Engineer: The target is a DNA-binding helix-turn-helix protein from Eubacteriales: METINERIAWCIKDAGIKKAEFARRLNLSQPFVSELCSGKNNPSDRTIADICREFNISELWLRTGEGEPHIQRDEDEEFLEVMEQIHMSDDDLIKRIIKAYWFMEDDEKAAIRKLIDGFTKK

The starting binder is an antibody Fv: VH: EVQLVESGGGLVQPGRSLRLSCTASGFTFSKYFMDWVRQAPGKGLEWVAEIMSEKYNYHTEYAESVKGRFTISRDDSKSIVYLQMNSLRTEDTALYYCTREQNGRTRYSSQVGMGVWGKGTTVTVSS VL: DIQMTQSPSSVSASVGDRVTITCRASQSIYVLVNWYQQKPGKAPKLLIYKDDILQSGVPSRFSGSGSGTDFTLTISSLQPEDFASYFCQQDWDDPSTFGGGTKVEME

This is the structural model for those sequences.
């Protein structure tokens, strides 16, 4: 990706959301987002900061293409992503499993952990 | 079981109105974006309207061909999405599908792709 | 509005064939091309969403690819149940739009 405009287009693809939602999160119009992606217009410093904050993008990468596109994601951020997907799903079983475990007594949790460890040992 | 059941189709004269209903079951209705898609006899698919969830303030969008004439709405307490069709034209003749979007596998809680479809309800606009 | 020009409009193929269907957007879209299968008298069925993600329960012989203006659906080895019509959809920009469809029929 040679230009900042191409990297912005990549950010939208990576986020996987509709153009209207990308524009709304940045307080921009949809036509302006299209211009940013196409190279018809360039982002201001404020727009760059907003993209980086809203979408966890490295400002160095967005401006220059150097480094990785995302600020290093840790296990906590990965966990939050999974929890949001579970929240949005209609998979009632996984939600019931999570709630049941959370409210178990410590000895019950220990028993479940021992059982799961037995299934996953390799 | 996830189900969408459309109703309210029929034969009407041009210039008249119809209201379509879609009753949803088997999922947490309030979390999902809902759409109407139509298919004229022997033709392809045409998206008609979208209504987002409460998290998105029930934002609506319309195809240009129906904007100003059709209104999509929803009642989360009853798990129903509606399509009010005013000033009907012969070119509105189609099988109308109610659809549910699916989670976009993103932390932004966005939805894309119509993963659940009803059987459709037929609207015929003819004099 | 973004128009999706789908080609071919029909293809005759045999079981085991590789089938490729193309959609071209009238302007660059960056994500959110979905693919649907429709059999006669039935509602469409989602196959692929967000360009290349398989819907649950869809066989791995289906794949999606593309970016910018050109997107493809590929069936790597056609099966008897795959004779149907296929539609692309862009869901990036409002209004969402479908391609005109491709009928895959037995040779």
């Amino acid at each position: 990706m040679e230009t900042i405009n191409e990297r912005i287009a990549w950010c939208i693809k990576d986020a996987g959301i509709k153009k209207a939602e990308f524009a709304r999160r940045l307080n921009l119009s949809q036509p302006f987002v299209s211009e940013l992606c196409s190279g018809k217009n360039n982002p201001s410093d404020r727009t760059i900061a907003d993209i980086c904050r809203e979408f966890n993008i490295s400002e160095l990468w967005l401006r220059t293409g150097e480094g990785e596109p995302h600020i290093q994601r840790d296990e906590d951020e990965e966990f939050l992503e999974v929890m949001e997907q579970i929240h949005m799903s209609d998979d009632d079983l996984i939600k019931r499993i999570i709630k049941a475990y959370w409210f178990m007594e410590d000895d019950e949790k220990a028993a479940i952990r021992k059982l799961i460890d037995g299934f996953t040992k390799k | 079981e996830v189900q969408l059941v459309e109703s309210g189709g029929g034969l009407v004269q041009p210039g008249r109105s119809l209201r379509l209903s879609c009753t949803a079951s088997g999922f947490t209705f309030s979390k999902y974006f809902m759409d109407w898609v139509r298919q004229a006899p022997g033709k392809g698919l045409e998206w008609v309207a979208e209504i987002m969830s409460e998290k998105y303030n029930y934002h609506t969008e319309y195809a240009e061909s129906v904007k100003g004439r059709f209104t999509i709405s929803r009642d989360d307490s009853k798990s129903i999405v509606y399509l009010q069709m005013n000033s009907l034209r012969t070119e509105d003749t189609a099988l109308y599908y109610c659809t549910r979007e699916q989670n976009g596998r993103t932390r932004y809680s966005s939805q894309v792709g119509m993963g659940v479809w009803g059987k459709g309800t037929t609207v015929t606009v003819s004099s | 509005d973004i128009q999706m020009t789908q080609s071919p409009s029909s293809v005759s193929a045999s079981v085991g064939d590789r089938v490729t269907i193309t959609c071209r957007a009238s302007q660059s879209i960056y994500v959110l091309v979905n693919w649907y299968q429709q059999k006669p008298g039935k509602a469409p069925k989602l196959l692929i969403y967000k360009d290349d993600i398989l819907q649950s329960g869809v066989p791995s012989r289906f794949s999606g690819s593309g970016s910018g203006t050109d997107f493809t659906l590929t069936i790597s080895s056609l099966q008897p149940e795959d004779f149907a019509s296929y539609f692309c959809q862009q869901d990036w920009d409002d209004p969402s739009t479908f391609g005109g469809g491709t009928k895959v029929e037995m040779e």

Where do they meet?

Analyst: On a mostly helical surface. The target's loop residue Lys18 forms salt bridges with VH Glu50, VH Glu101 and VL Asp91. CDR-L3 holds neighbouring Lys19, while CDR-H3 reaches Ile17, Phe55 and Glu84. Binder residues carry VH or VL, the others are the target's, and numbering is sequential along each chain. All structures and binding changes here are computed, not measured.

Engineer: Would VH Glu101Leu + VH Gln111Tyr be a gain or a loss for binding?

Analyst: A predicted loss. In CDR-H3, VH Glu101 pairs with Lys18, while VH Gln111 only grazes Lys18 and Met88. The variant cannot be placed reliably, so its contacts are unknown. Leucine cannot keep the salt bridge, but the bulky tyrosine may also contribute.

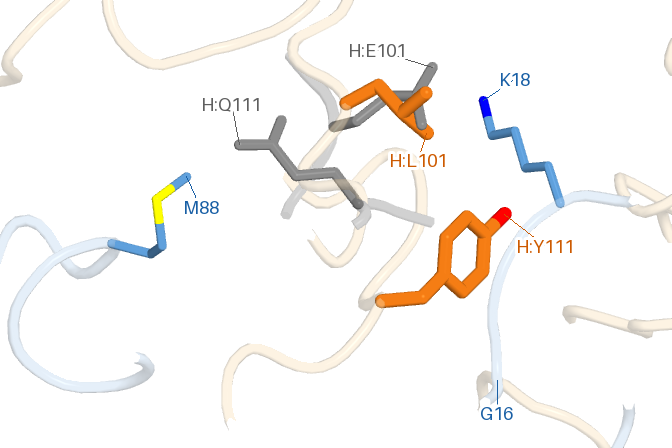
VH Glu101Leu + VH Gln111Tyr laid onto the incumbent's pose near Gly16, Lys18 and Met88, with old side chains gray, new ones orange and target residues blue. The close-ups each come from a single predicted structure, whose polar contacts are dashed; the description keeps to bonds found in a majority of the models.

Engineer: Could VH Tyr32Lys + VH Thr106Tyr weaken the interaction?

Analyst: Unlikely; it is expected to stay similar. In CDR-H1, VH position 32 trades packing and a hydrogen bond with Asp90 for a bond to Met88's backbone. In CDR-H3, VH Tyr106 rests against Asp14 and Ala15 and bonds through its backbone to Gln85, where threonine makes only glancing contacts. These additions bring no net benefit, and the incumbent stays.

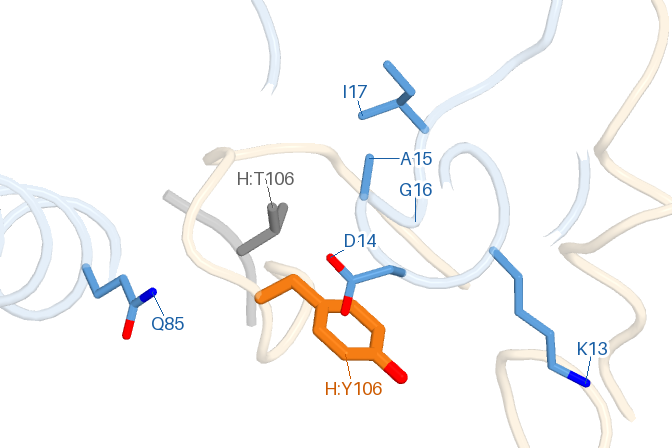
VH Thr106Tyr beside target Asp14, Ala15 and Gln85.

Engineer: Is VH Arg107Leu + VL Val31Leu a weaker or stronger partner?

Analyst: Weaker, the prediction suggests. VH Arg107 in CDR-H3 lies against Glu81, while VL Val31 in CDR-L1 has no consistent contact. No dependable arrangement emerges for the variant. Leucine may suit that acidic neighbour less than arginine does, though neither swap is isolated.

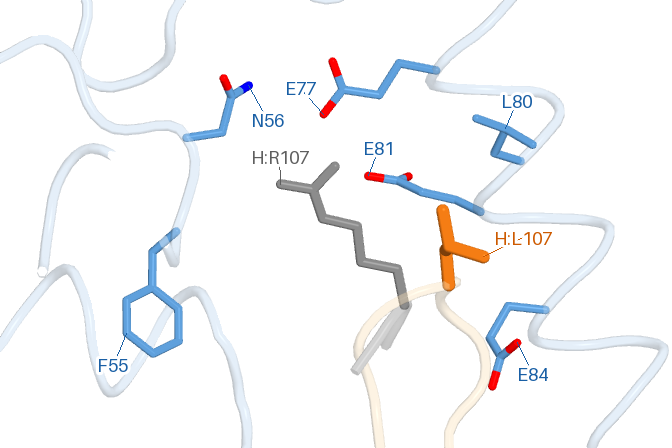
VH Arg107Leu laid onto the incumbent's pose near target Phe55, Glu77, Glu81 and Glu84.

Engineer: Is VH Tyr56Phe + VL Asp51Tyr a better binder than the incumbent?

Analyst: No, it is modelled as a poorer one. VH Tyr56 in CDR-H2 leans on Glu21, and VL Asp51 in CDR-L2 brushes Lys13. The swaps remove a hydroxyl and a negative charge beside charged target residues. That could explain the loss, but the variant's placement is uncertain.

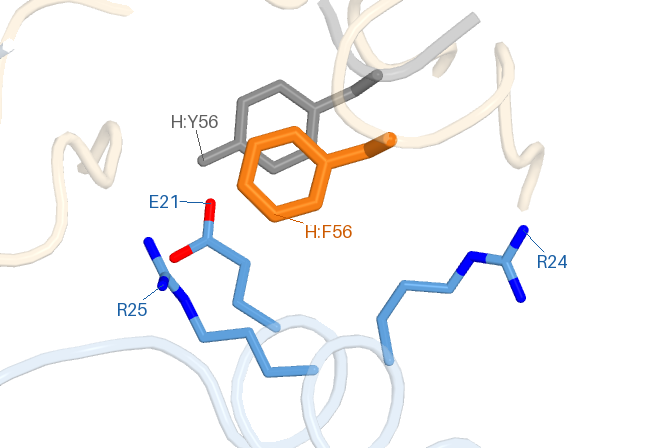
VH Tyr56Phe beside target Glu21, Arg24 and Arg25.

Engineer: Would VH Thr28Tyr + VL Asp91Tyr be expected to raise or lower binding?

Analyst: Lower it, most likely. VH Thr28 in CDR-H1 hardly reaches Asp90, whereas VL Asp91 in CDR-L3 sits against Lys18 in a salt bridge. The new contacts are unresolved. An aromatic ring might crowd Lys18, although the VH swap could also be responsible.

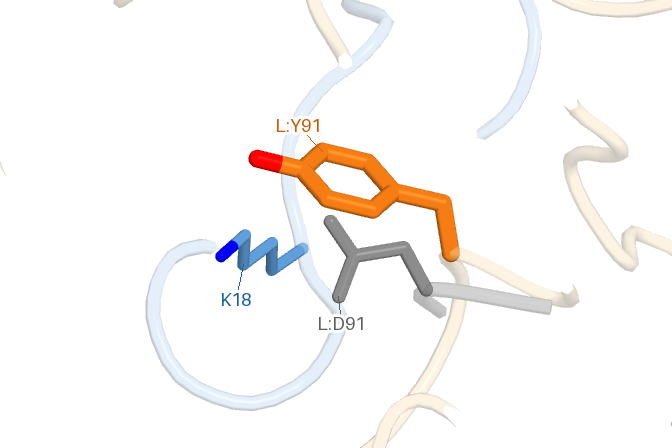
VL Asp91Tyr laid onto the incumbent's pose beside target Lys18.

Engineer: Does VH Asn103Gln + VL Leu32Ile hurt binding?

Analyst: No, predicted binding is essentially unchanged. In CDR-H3, the longer VH Gln103 packs against Met88 and bonds to its backbone, where asparagine only skims it. In CDR-L1, VL Ile32 keeps Gly16 and Ile17 but loses Lys18. Gains and losses may cancel, and the starting design remains the incumbent.

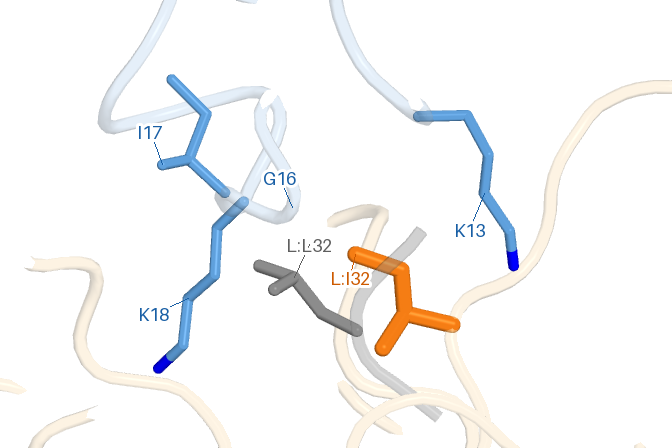
VL Leu32Ile beside target Lys13, Gly16, Ile17 and Lys18.

Engineer: Would VH Ser109Met + VH Gln111Tyr be a gain or a loss?

Analyst: A loss, as computed. VH Ser109 in CDR-H3 hydrogen-bonds to Glu84 and touches Met88, while VH Gln111 makes little contact. The variant has no trustworthy pose. Losing serine's hydroxyl could matter, but so could the tyrosine, which also appears in an earlier losing pair.

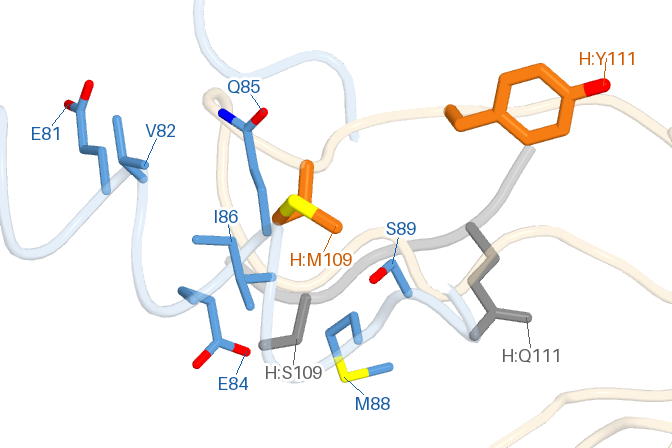
VH Ser109Met + VH Gln111Tyr laid onto the incumbent's pose near target Glu81, Glu84, Gln85 and Met88.

Engineer: Could VL Ile29Lys + VL Asp91Gln weaken the interaction?

Analyst: Unlikely; it is predicted to strengthen it. VL position 29 in CDR-L1 has no stable contact before or after. VL Gln91 gives up the salt bridge but stays against Lys18, which VH Phe33 now also touches. Hydrogen bonds appear from VH Tyr56 to Glu21 and VH Ser110 to Gly16's backbone, while VH Tyr108 leaves Ile17 and Arg25.

With VH glutamates already around it, Lys18 may accept a neutral amide more readily than the bulkier tyrosine. Neither swap earns sole credit, and both enter the new incumbent.

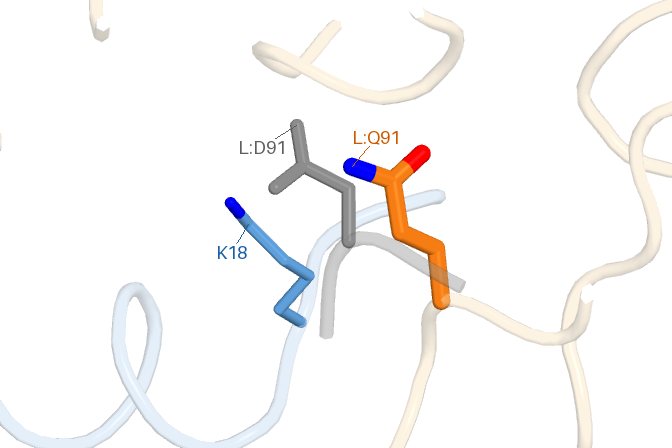
VL Asp91Gln beside target Lys18.

Engineer: Is the VL Trp92Leu variant a weaker or stronger partner?

Analyst: Weaker, by the prediction. VL Trp92 in CDR-L3 covers Ile12 and Lys19 and shares a backbone-to-backbone hydrogen bond with Lys19. The variant's contacts cannot be assigned, but leucine probably lacks the broad surface needed to span both residues.

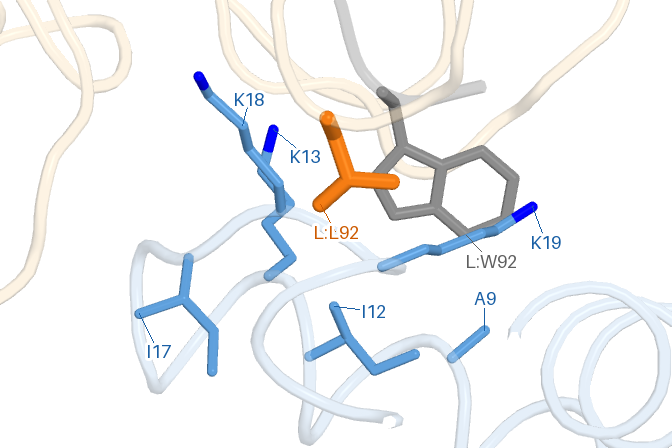
VL Trp92Leu among target Ile12, Lys13, Lys18 and Lys19.

Engineer: Is VH Asn103Gln + VH Thr106Gly a better binder than the incumbent?

Analyst: Yes, it is the better binder as modelled. VH position 103 shifts its faint contact from Asp90 to Met88 and Ser89, and VH Gly106 keeps threonine's backbone bond to Gln85. The backbone of VH Gln111 gains a bond to Lys18, though VH Lys55 now approaches the similarly charged Arg25. Glycine may let CDR-H3 settle more easily, but this pair does not separate the effects. Both swaps carry forward.

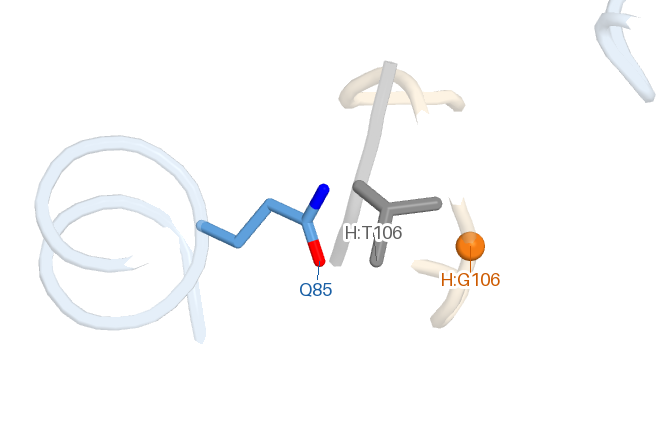
VH Thr106Gly beside target Gln85.

Engineer: Would VH Tyr108Phe + VL Leu32Pro be expected to raise or lower binding?

Analyst: Lower it, most likely by a lot. In CDR-H3, VH Phe108 still meets Ala15 and Phe55 but lacks the hydroxyl that bonds to Phe55's backbone. VL Pro32 loses leucine's hold on Lys13, Gly16 and Ile17, and neighbouring VL Val31 loses its backbone bond to Lys13. Proline may distort CDR-L1 where isoleucine appears tolerated, though either swap could drive the drop.

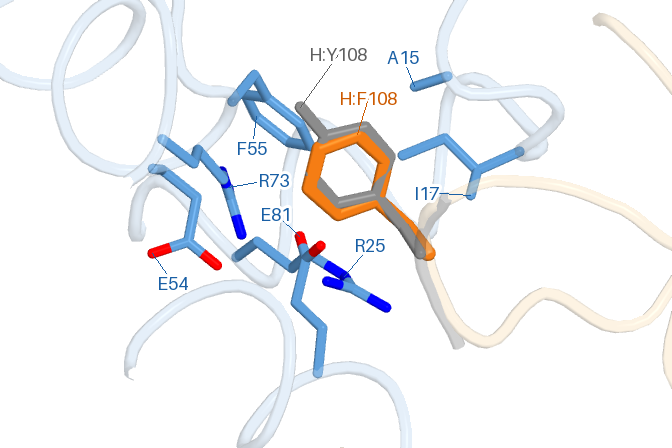
VH Tyr108Phe among target Ala15, Arg25, Phe55 and Arg73.

Engineer: Does VH Arg100Leu + VH Glu101Arg hurt binding?

Analyst: Yes, it hurts predicted binding. In CDR-H3, VH position 100 loses only a marginal contact with Asp90, but VH Arg101 puts a positive charge beside Lys18 in place of a salt bridge. Repulsion is a plausible cause. VL Asp94 picks up a bridge to Lys18, apparently too little to compensate.

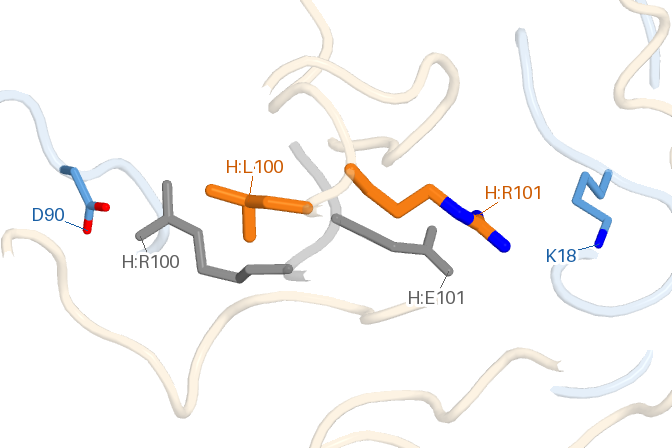
VH Arg100Leu + VH Glu101Arg near target Lys18 and Asp90.

Engineer: Would VH Gly106Leu be a gain or a loss?

Analyst: A large predicted loss. The backbone bond to Gln85 survives and VH Val112 gains contact with Ile17, but VH Gln111 loses its bond to Lys18. Those contacts hardly explain the size. Since tyrosine appears about as acceptable as threonine in an earlier pair, glycine's backbone freedom may matter more than bulk alone.

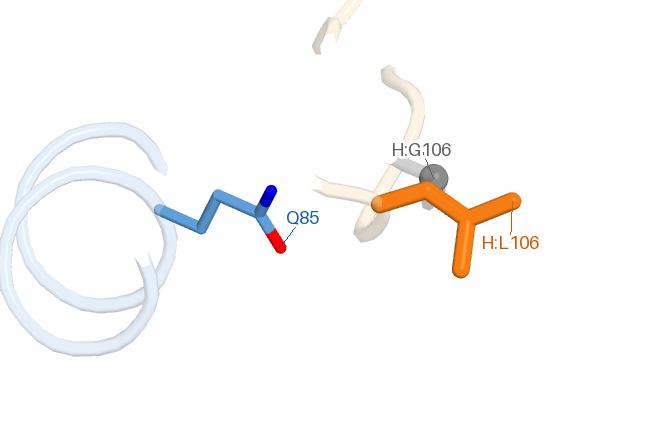
VH Gly106Leu beside target Gln85.

Engineer: Could VH Phe33Tyr weaken the interaction?

Analyst: Unlikely; it is expected to strengthen it. This CDR-H1 ring stays against Lys18 and Glu21, and the added hydroxyl bonds to Glu21, a likely source of the gain. Elsewhere, VH Arg107 gains a bond to Asp14's backbone, while VH Tyr32 trades its Asp90 bond for contact with Met88. The swap is kept.

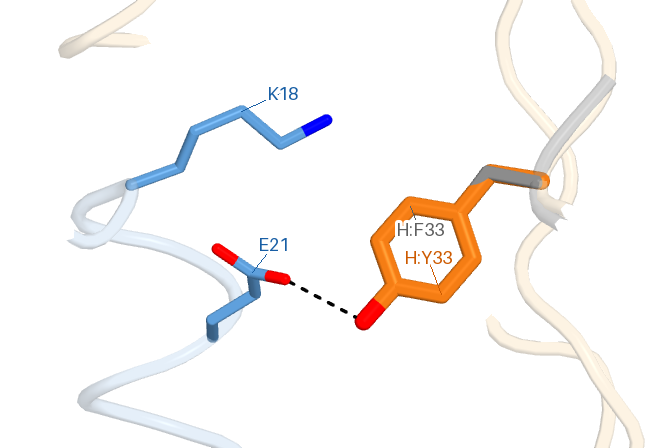
VH Phe33Tyr beside target Lys18 and Glu21.

Engineer: Which design is best overall?

Analyst: The one carrying VH Phe33Tyr + VH Asn103Gln + VH Thr106Gly + VL Ile29Lys + VL Asp91Gln. Its predicted binding is far better than the start's, with moderate confidence in the interface. Its sequence is: VH: EVQLVESGGGLVQPGRSLRLSCTASGFTFSKYYMDWVRQAPGKGLEWVAEIMSEKYNYHTEYAESVKGRFTISRDDSKSIVYLQMNSLRTEDTALYYCTREQQGRGRYSSQVGMGVWGKGTTVTVSS VL: DIQMTQSPSSVSASVGDRVTITCRASQSKYVLVNWYQQKPGKAPKLLIYKDDILQSGVPSRFSGSGSGTDFTLTISSLQPEDFASYFCQQQWDDPSTFGGGTKVEME

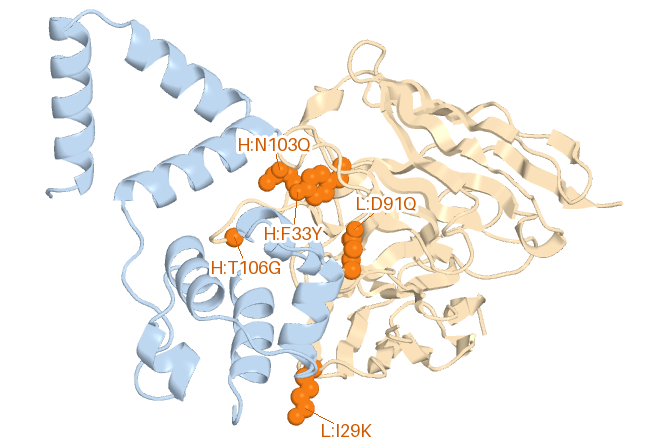
The whole final complex, with the target pale blue, the binder pale orange and side chains that differ from the start as orange spheres.

Engineer: What does this target want from a binder?

Analyst: The predictions favor acids at VH 50 and VH 101 around Lys18, tyrosine at VH 33 to reach Glu21, tryptophan at VL 92 across Ile12 and Lys19, and glycine at VH 106. Single swaps support those last three choices.

Less directly, they favor glutamine at VL 91, an aliphatic side chain at VL 32 against Ile17, and hydrogen-bonding residues in CDR-H3: VH Arg107 toward Asp14, VH Tyr108 toward Phe55 and VH Ser109 toward Glu84.

They disfavor leucine at VL 92 or VH 106. Paired swaps also caution against positive charge beside Lys18, tyrosine at VL 91 or VH 111, proline at VL 32, and stripping the hydroxyls from VH Tyr56, VH Tyr108 or VH Ser109.